# Shaping a minibinder against RlmB

The binder covers a patch of strands and loops on the target, where exposed aromatic and other nonpolar side chains lie among charged ones. The target is the 23S rRNA methyltransferase RlmB from Bacteroidota, possibly just one domain of it, and the binder has 66 residues. All structures and effects on binding here are computed, not measured.

Target sequence: MPAGDRKLRTHELGRPAPADLHALPRRPVRVLLDDVRSRHNVGSVFRTADAFAIEGITLCGFTPLPPHREIEKTALGATATVPWDHAPEAVAAVRQLQARGYRVLAVEQTLQATPLTDLAHPPGGPLALVFGNELHGVGDAVIEACDGCLSIPQQGAKHSLNVSVCAGVVLWWFAGR

Starting binder: DAELSEADRELARRYKEWLEEQGVDVSDPEAIMRFIDRLPDPGERREDRRLKKAEMRRRIRELLAQ

Folding the sequences together gives this model.
């Protein structure tokens, strides 16, 4: 450890008291998980959403739901602090958010995807971000329903990032800065 | 049902499997509806929450009526 430096203790992190959680402002940024299958990834997204005060998470299609031991292992209590709901069909969830004024962007490596770094932060209005299946990404019908795609610029590897890592980068861009 | 698309029939089959993964007895339609009713619905207003839940129940009944 460098001289004069130390790790912060848990009580020094400025965390809100439980009674104050509902009073904290949340960024108008939402997450949709489109058939994300790993419980570890679901829990990790919850933890990230809590860290950046994300408005809420919609668990679409066949995405596993809390409570589950494997989700809670990575969520570390965030399933109790981050609002969430379920949508049987991701396309319907996208359309409902659009009707409520959200711009809905799929996080996908597509030919016409906007690089993340070209997008405004904070966003100009309510924003929803769709993250997809670990194997197949965001479903084609879901992409077609969205207002567009965004990608994380990458200089080295051509392979996609793990979905929970991807969520960390994207959510920090819009809500952590 | 001749009105359901092939995509809707596939969705219904996979949704039943998913419900089983969540611990729901898919042979019991009331168990399915109780599971749906227990899901969180953090809608902004009470009426919005009621409408979203009602729409979800109707769609799931439609898909699983096969």

Each design is made from the best design so far and compared with it. Mutations are always in the binder.

## P42L

Pro42, in a binder loop, rests against the target's Pro83, Trp84 and Asp85. Does P42L hurt predicted binding? No, it helps greatly, and the mutation is kept.

Leucine retains those contacts and adds a backbone hydrogen bond to Asp85, while the binder's Pro40 now bonds to target His86, backbone to backbone. Unlike proline, leucine has a backbone NH and an unconstrained side chain, which probably lets the loop settle against the target's strand.

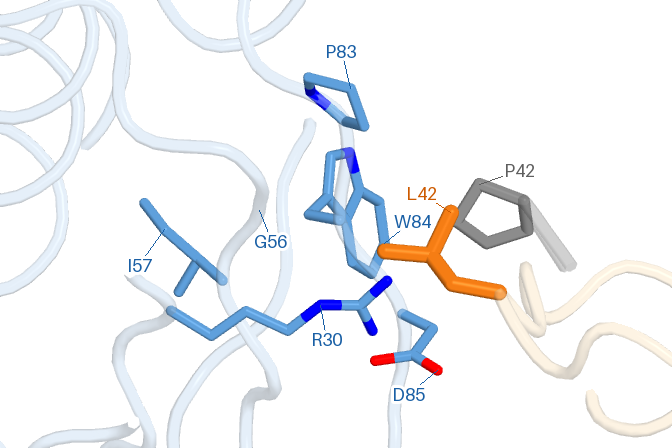
P42L near target Pro83, Trp84 and Asp85, with the old side chain gray, the new one orange and target residues blue. Throughout, dashed lines are the polar contacts of just the one model drawn; only those that persist from model to model count as bonds in the text.

## E21D

Glu21, in the binder's first helix, forms a salt bridge with target Arg37 and a backbone hydrogen bond to target Arg39. True or false: with E21D, predicted binding weakens. False; it is about the same, and Glu21 stays.

The shorter aspartate pairs with Arg39 instead, apparently an even exchange of one arginine for another.

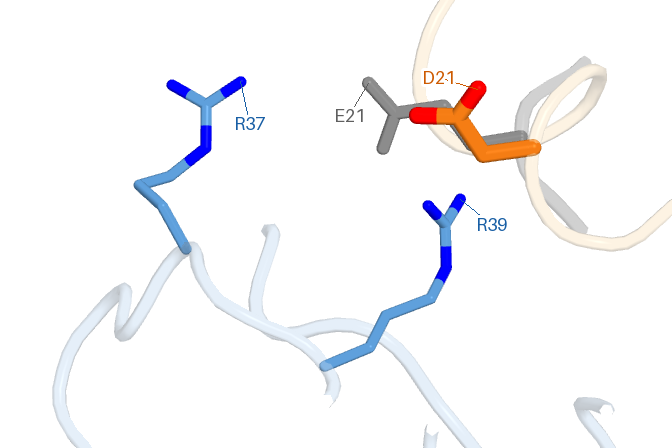
E21D with target Arg37 and Arg39.

## P40G+D41Q

In the binder's loop, Pro40 lies on target Trp84 and Asp85 and bonds to the His86 backbone, while Asp41 sits near the like-charged Asp85. In the model, does P40G+D41Q tighten or loosen the complex? It loosens it severely and is dropped.

No reliable placement of the binder emerges. Glycine may leave the loop too flexible and remove useful packing, though the two mutations cannot be judged separately.

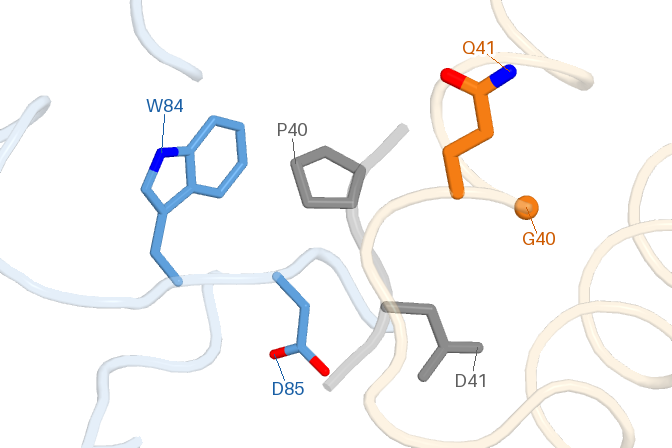
P40G+D41Q laid onto the earlier design's pose, near target Trp84 and Asp85.

## W18D+Q22M+D41Y+L42N

In the binder's first helix, Trp18 touches target Phe62, Leu65 and His86 and bonds to the Thr63 backbone; Gln22 touches Leu65 and bonds to its backbone. Loop residues Asp41 and Leu42 lie by target Asp85. Suppose all four were mutated: would the predicted binder be poorer? Yes, far poorer, so the set is discarded.

The model cannot dock it with confidence. Replacing a large aromatic ring with a small charged group on a nonpolar patch is a plausible cause, but any of the four could contribute.

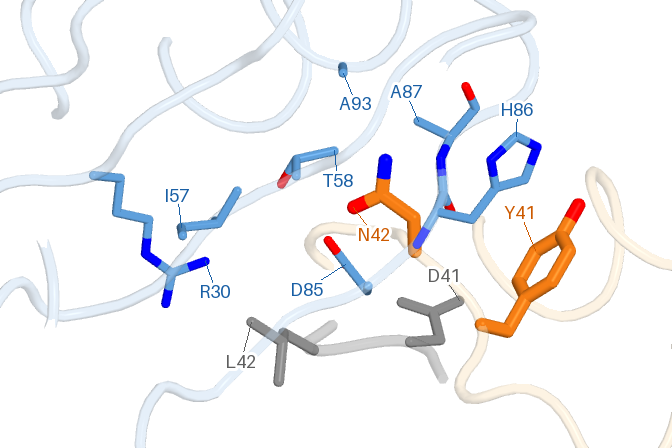
L42N and D41Y laid onto the earlier design's pose, near target Thr58, Asp85, His86 and Ala87.

## E21Q+Q22M+P40S+L42W

The binder's Glu21 pairs with target Arg37, Gln22 meets target Leu65, and Pro40 and Leu42 lie along target Trp84 and Asp85. Any predicted penalty from mutating them together? Yes, a heavy one, and none is kept.

The binder's position becomes uncertain. Serine may relax the loop and tryptophan may crowd it, but the helix changes could matter too.

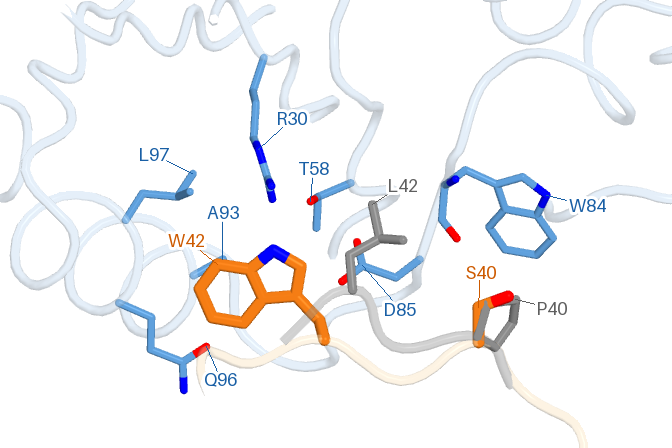
L42W and P40S laid onto the earlier design's pose, near target Arg30, Trp84, Asp85 and Gln96.

## Y15R

Tyr15, in the binder's first helix, leans on target Phe62. Does Y15R hurt predicted binding? Yes, clearly, so tyrosine stays.

Arginine touches target Phe62 and Pro88 and bonds to the backbones of Gly61 and Pro88. Elsewhere, however, the binder's Pro40 loses its bond to His86 and its contact with Asp85. The local gains may come at the loop's expense.

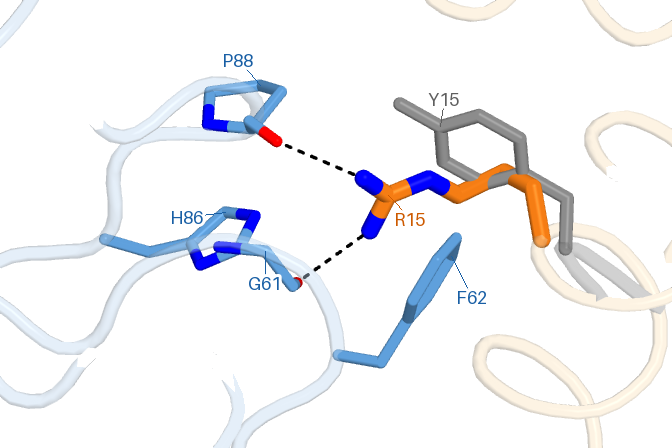
Y15R with target Gly61, Phe62, His86 and Pro88.

## E44Y

Glu44, in the binder's loop, lies against target Arg100 and forms a salt bridge with it. True or false: E44Y lowers predicted affinity. True, by a wide margin, and it is rejected.

Tyrosine still touches Arg100 but cannot balance its charge, and other contacts shift. An acid seems to suit this spot better than a bulky neutral ring.

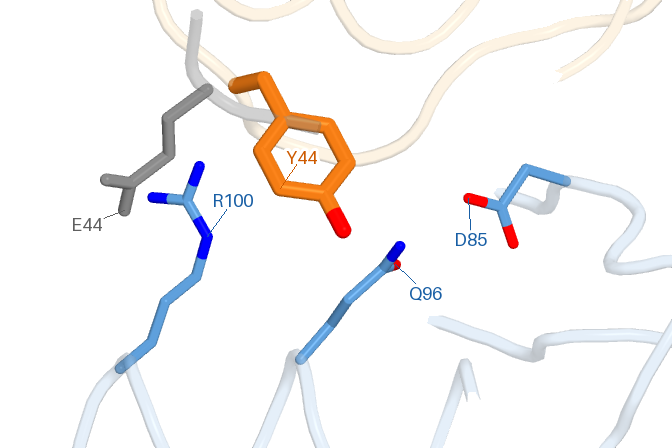
E44Y with target Asp85, Gln96 and Arg100.

## R14K+D41M

Arg14, in the binder's first helix, touches target Phe62 and pairs with target Asp35. Loop residue Asp41 is still near the negative target Asp85. Does R14K+D41M tighten or loosen the modelled complex? It clearly tightens it, and both mutations carry forward.

Lysine keeps the Phe62 contact without the salt bridge, and methionine reaches target Pro88. The binder's Leu42 moves from Pro83 and Trp84 to Thr58 and Ala87, gaining a backbone bond to His86. Trading charge repulsion for nonpolar packing is a likely explanation, although this design does not separate the mutations.

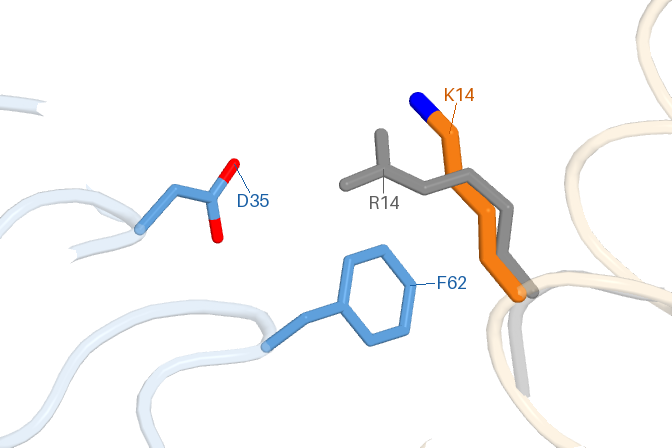
R14K with target Asp35 and Phe62.

## Y15R with the revised loop

The binder's Tyr15 still rests on target Phe62. Suppose Y15R were present now: would the binder be poorer in the prediction? Yes, much poorer, and it is set aside.

Arginine touches Phe62 but makes neither backbone hydrogen bond. It may give up aromatic packing for nothing in return, though the contacts hardly explain so large a drop.

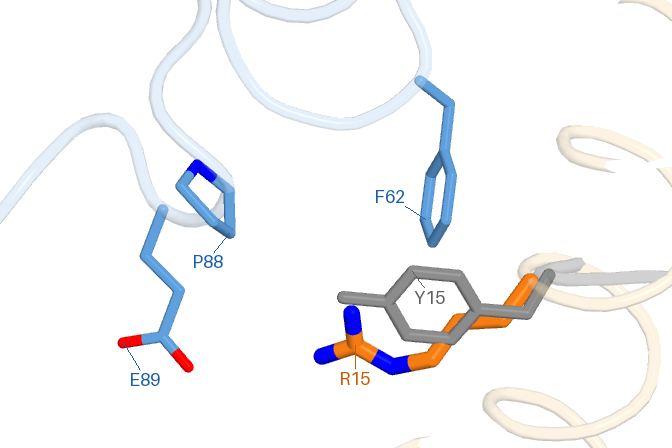
Y15R with target Phe62, Pro88 and Glu89.

## Y15R+M56F+R57K+A65G

The binder's Tyr15 touches target Phe62, and Met56, in the third helix, touches target His86 and Pro88. Binder residues Arg57 and Ala65 make no lasting target contact. Any predicted penalty from this combination? None; it is a clear bonus, and all four are kept.

Arg15 lies on Phe62 and bonds to the Gly61 and Pro88 backbones, Phe56 rests on Pro88, and Lys57 and Gly65 still have no steady contact. Since Y15R alone fared badly, its companions evidently matter. Phe56 might support the arginine's position, but no design isolates it.

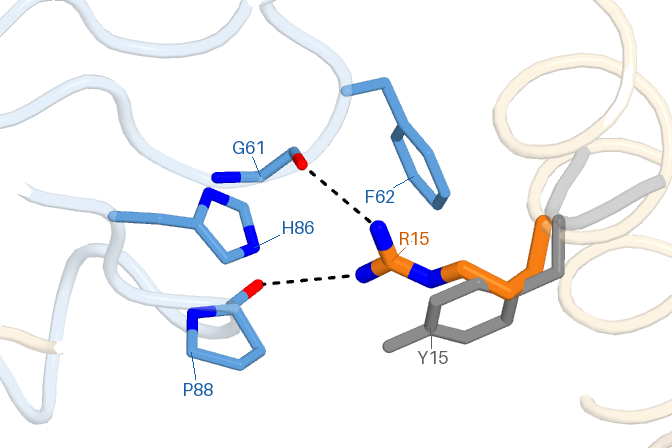
Y15R with target Gly61, Phe62, His86 and Pro88.

## F35M

Phe35, in the binder's second helix, only grazes target Leu65. Does F35M hurt predicted binding? No, it is essentially unchanged, and phenylalanine stays.

Methionine grazes Leu65 too, so this marginal contact probably accepts either nonpolar side chain.

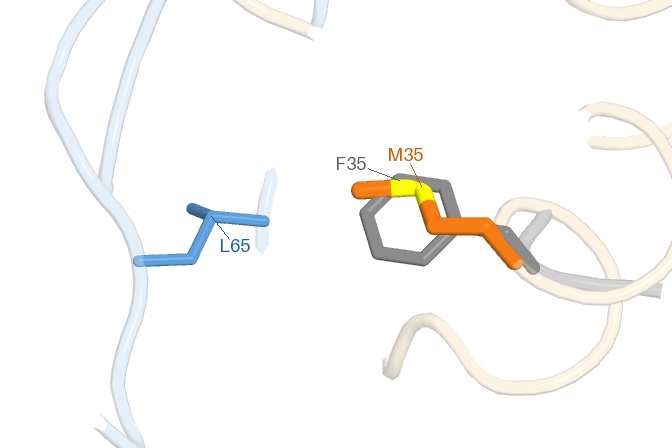
F35M with target Leu65.

## L11M

Leu11, in the binder's first helix, sits against target Phe62. True or false: with L11M, the modelled binder holds less well. False; it holds about as well, and leucine remains.

Methionine preserves the contact, as might be expected from a nonpolar side chain of similar size.

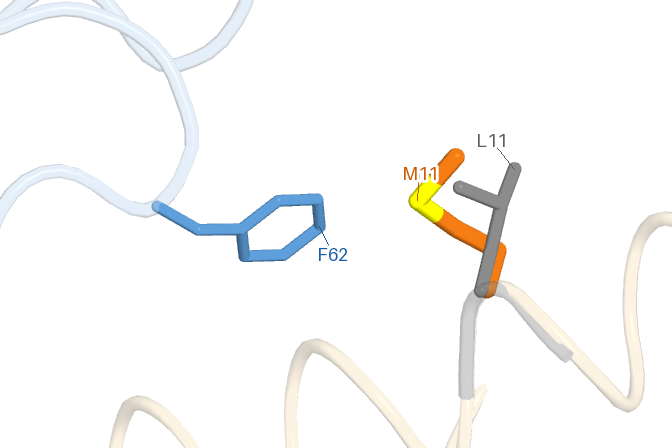
L11M with target Phe62.

## K14R+E21N+L39M+L42T

The binder's Lys14 touches target Phe62, Glu21 pairs with target Arg37, and loop residue Leu39 brushes target Leu65 and His86. Its Leu42 bonds to the His86 backbone and nestles among target Thr58, Asp85, Ala87, Ala93 and Gln96. Does this set tighten or loosen the modelled complex? Neither, so it is not adopted.

Arg14 regains the Asp35 salt bridge, Asn21 loses the one to Arg37, and Met39 settles on His86. Thr42 reaches less far, but keeps the backbone bond and hydrogen-bonds to Asp85. Gains and losses may cancel.

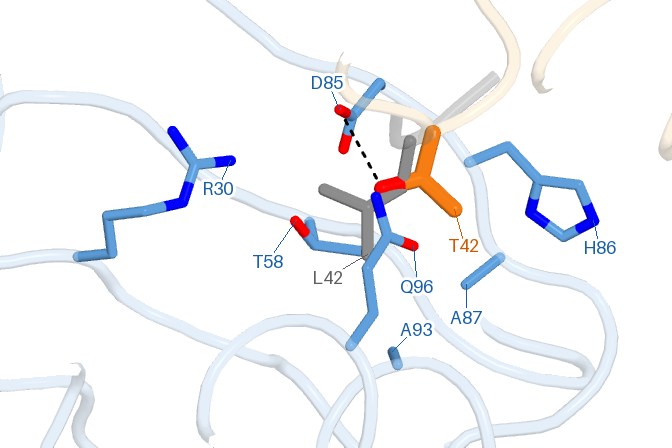
L42T with target Thr58, Asp85, His86 and Ala87.

## K14M+P40S+L42H+E44H

The binder's Lys14 meets target Phe62, Pro40 and Leu42 bond to the target's His86 backbone, and Glu44 lies against target Arg100. Suppose all four changed: would predicted binding be poorer? Yes, far poorer, and the set is dropped.

No trustworthy complex is modelled. Losing the proline, the leucine and the acid together may unseat the loop, though individual blame cannot be assigned.

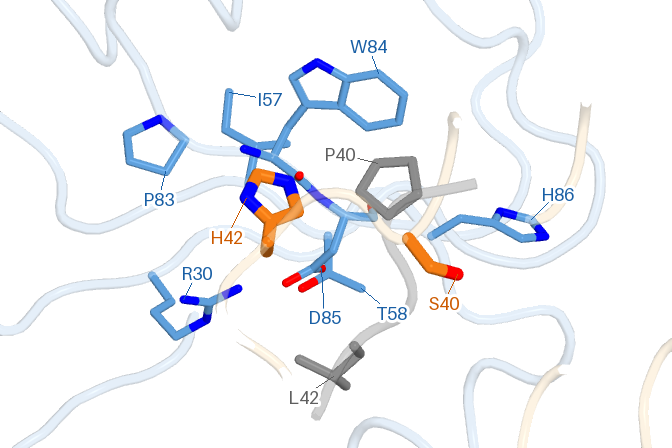
L42H and P40S laid onto the earlier design's pose, near target Thr58, Trp84, Asp85 and His86.

## L11V+P40V

The binder's Leu11 touches target Phe62, while Pro40 lies along the target strand from Trp84 to His86. Any predicted penalty from two valines? Yes, a large one, so neither is kept.

The model finds no dependable pose. Valine is nonpolar but lacks the ring that restrains proline's backbone. Every design replacing Pro40 has lost its pose, which implicates that ring, although each carried other mutations.

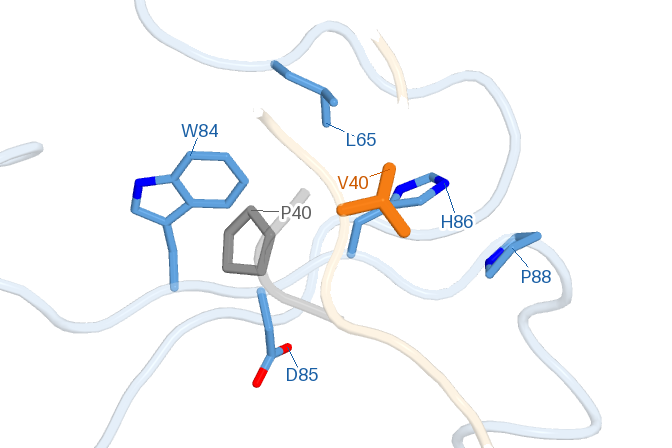
P40V laid onto the earlier design's pose, near target Trp84, Asp85 and His86.

## K14R

The binder's Lys14 lies against target Phe62. Does K14R hurt predicted binding? No, it makes little difference, and lysine stays.

Arginine makes the same contact, with no Asp35 salt bridge this time. Their equivalence suggests that D41M supplied the earlier gain from R14K+D41M.

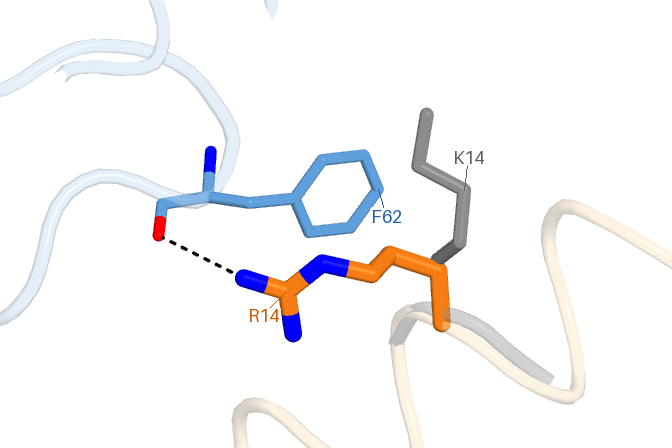
K14R with target Phe62.

## What this target wants

The best design overall carries R14K+Y15R+D41M+P42L+M56F+R57K+A65G. Its modelled interface is confident, and it is predicted to bind far better than the starting design.

Final binder: DAELSEADRELARKRKEWLEEQGVDVSDPEAIMRFIDRLPMLGERREDRRLKKAEFKRRIRELLGQ

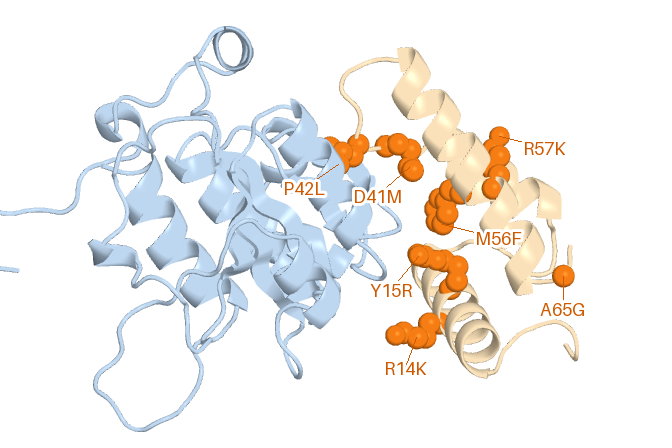
The final complex, with the target pale blue, the binder pale orange and side chains that differ from the start as orange spheres.

The predictions favor a binder loop that pairs its backbone with target His86. That loop does best with Pro40 on Trp84 and Asp85, a nonpolar Met41 on Pro88, and Glu44 beside Arg100. Leucine beats proline at binder position 42, and threonine is tolerated there in combination.

They also favor a first helix that covers target Phe62 and Leu65, with Trp18 at the centre and Gln22 alongside, though neither was varied alone. Binder position 11 accepts leucine or methionine, 14 lysine or arginine, and 21 either acid. Arg15 is favored only together with Phe56, which covers target Pro88, and Lys57 and Gly65.

The changes to avoid, by these predictions, are Y15R alone, tyrosine at binder position 44, and probably both an acid at 41 and any replacement of Pro40.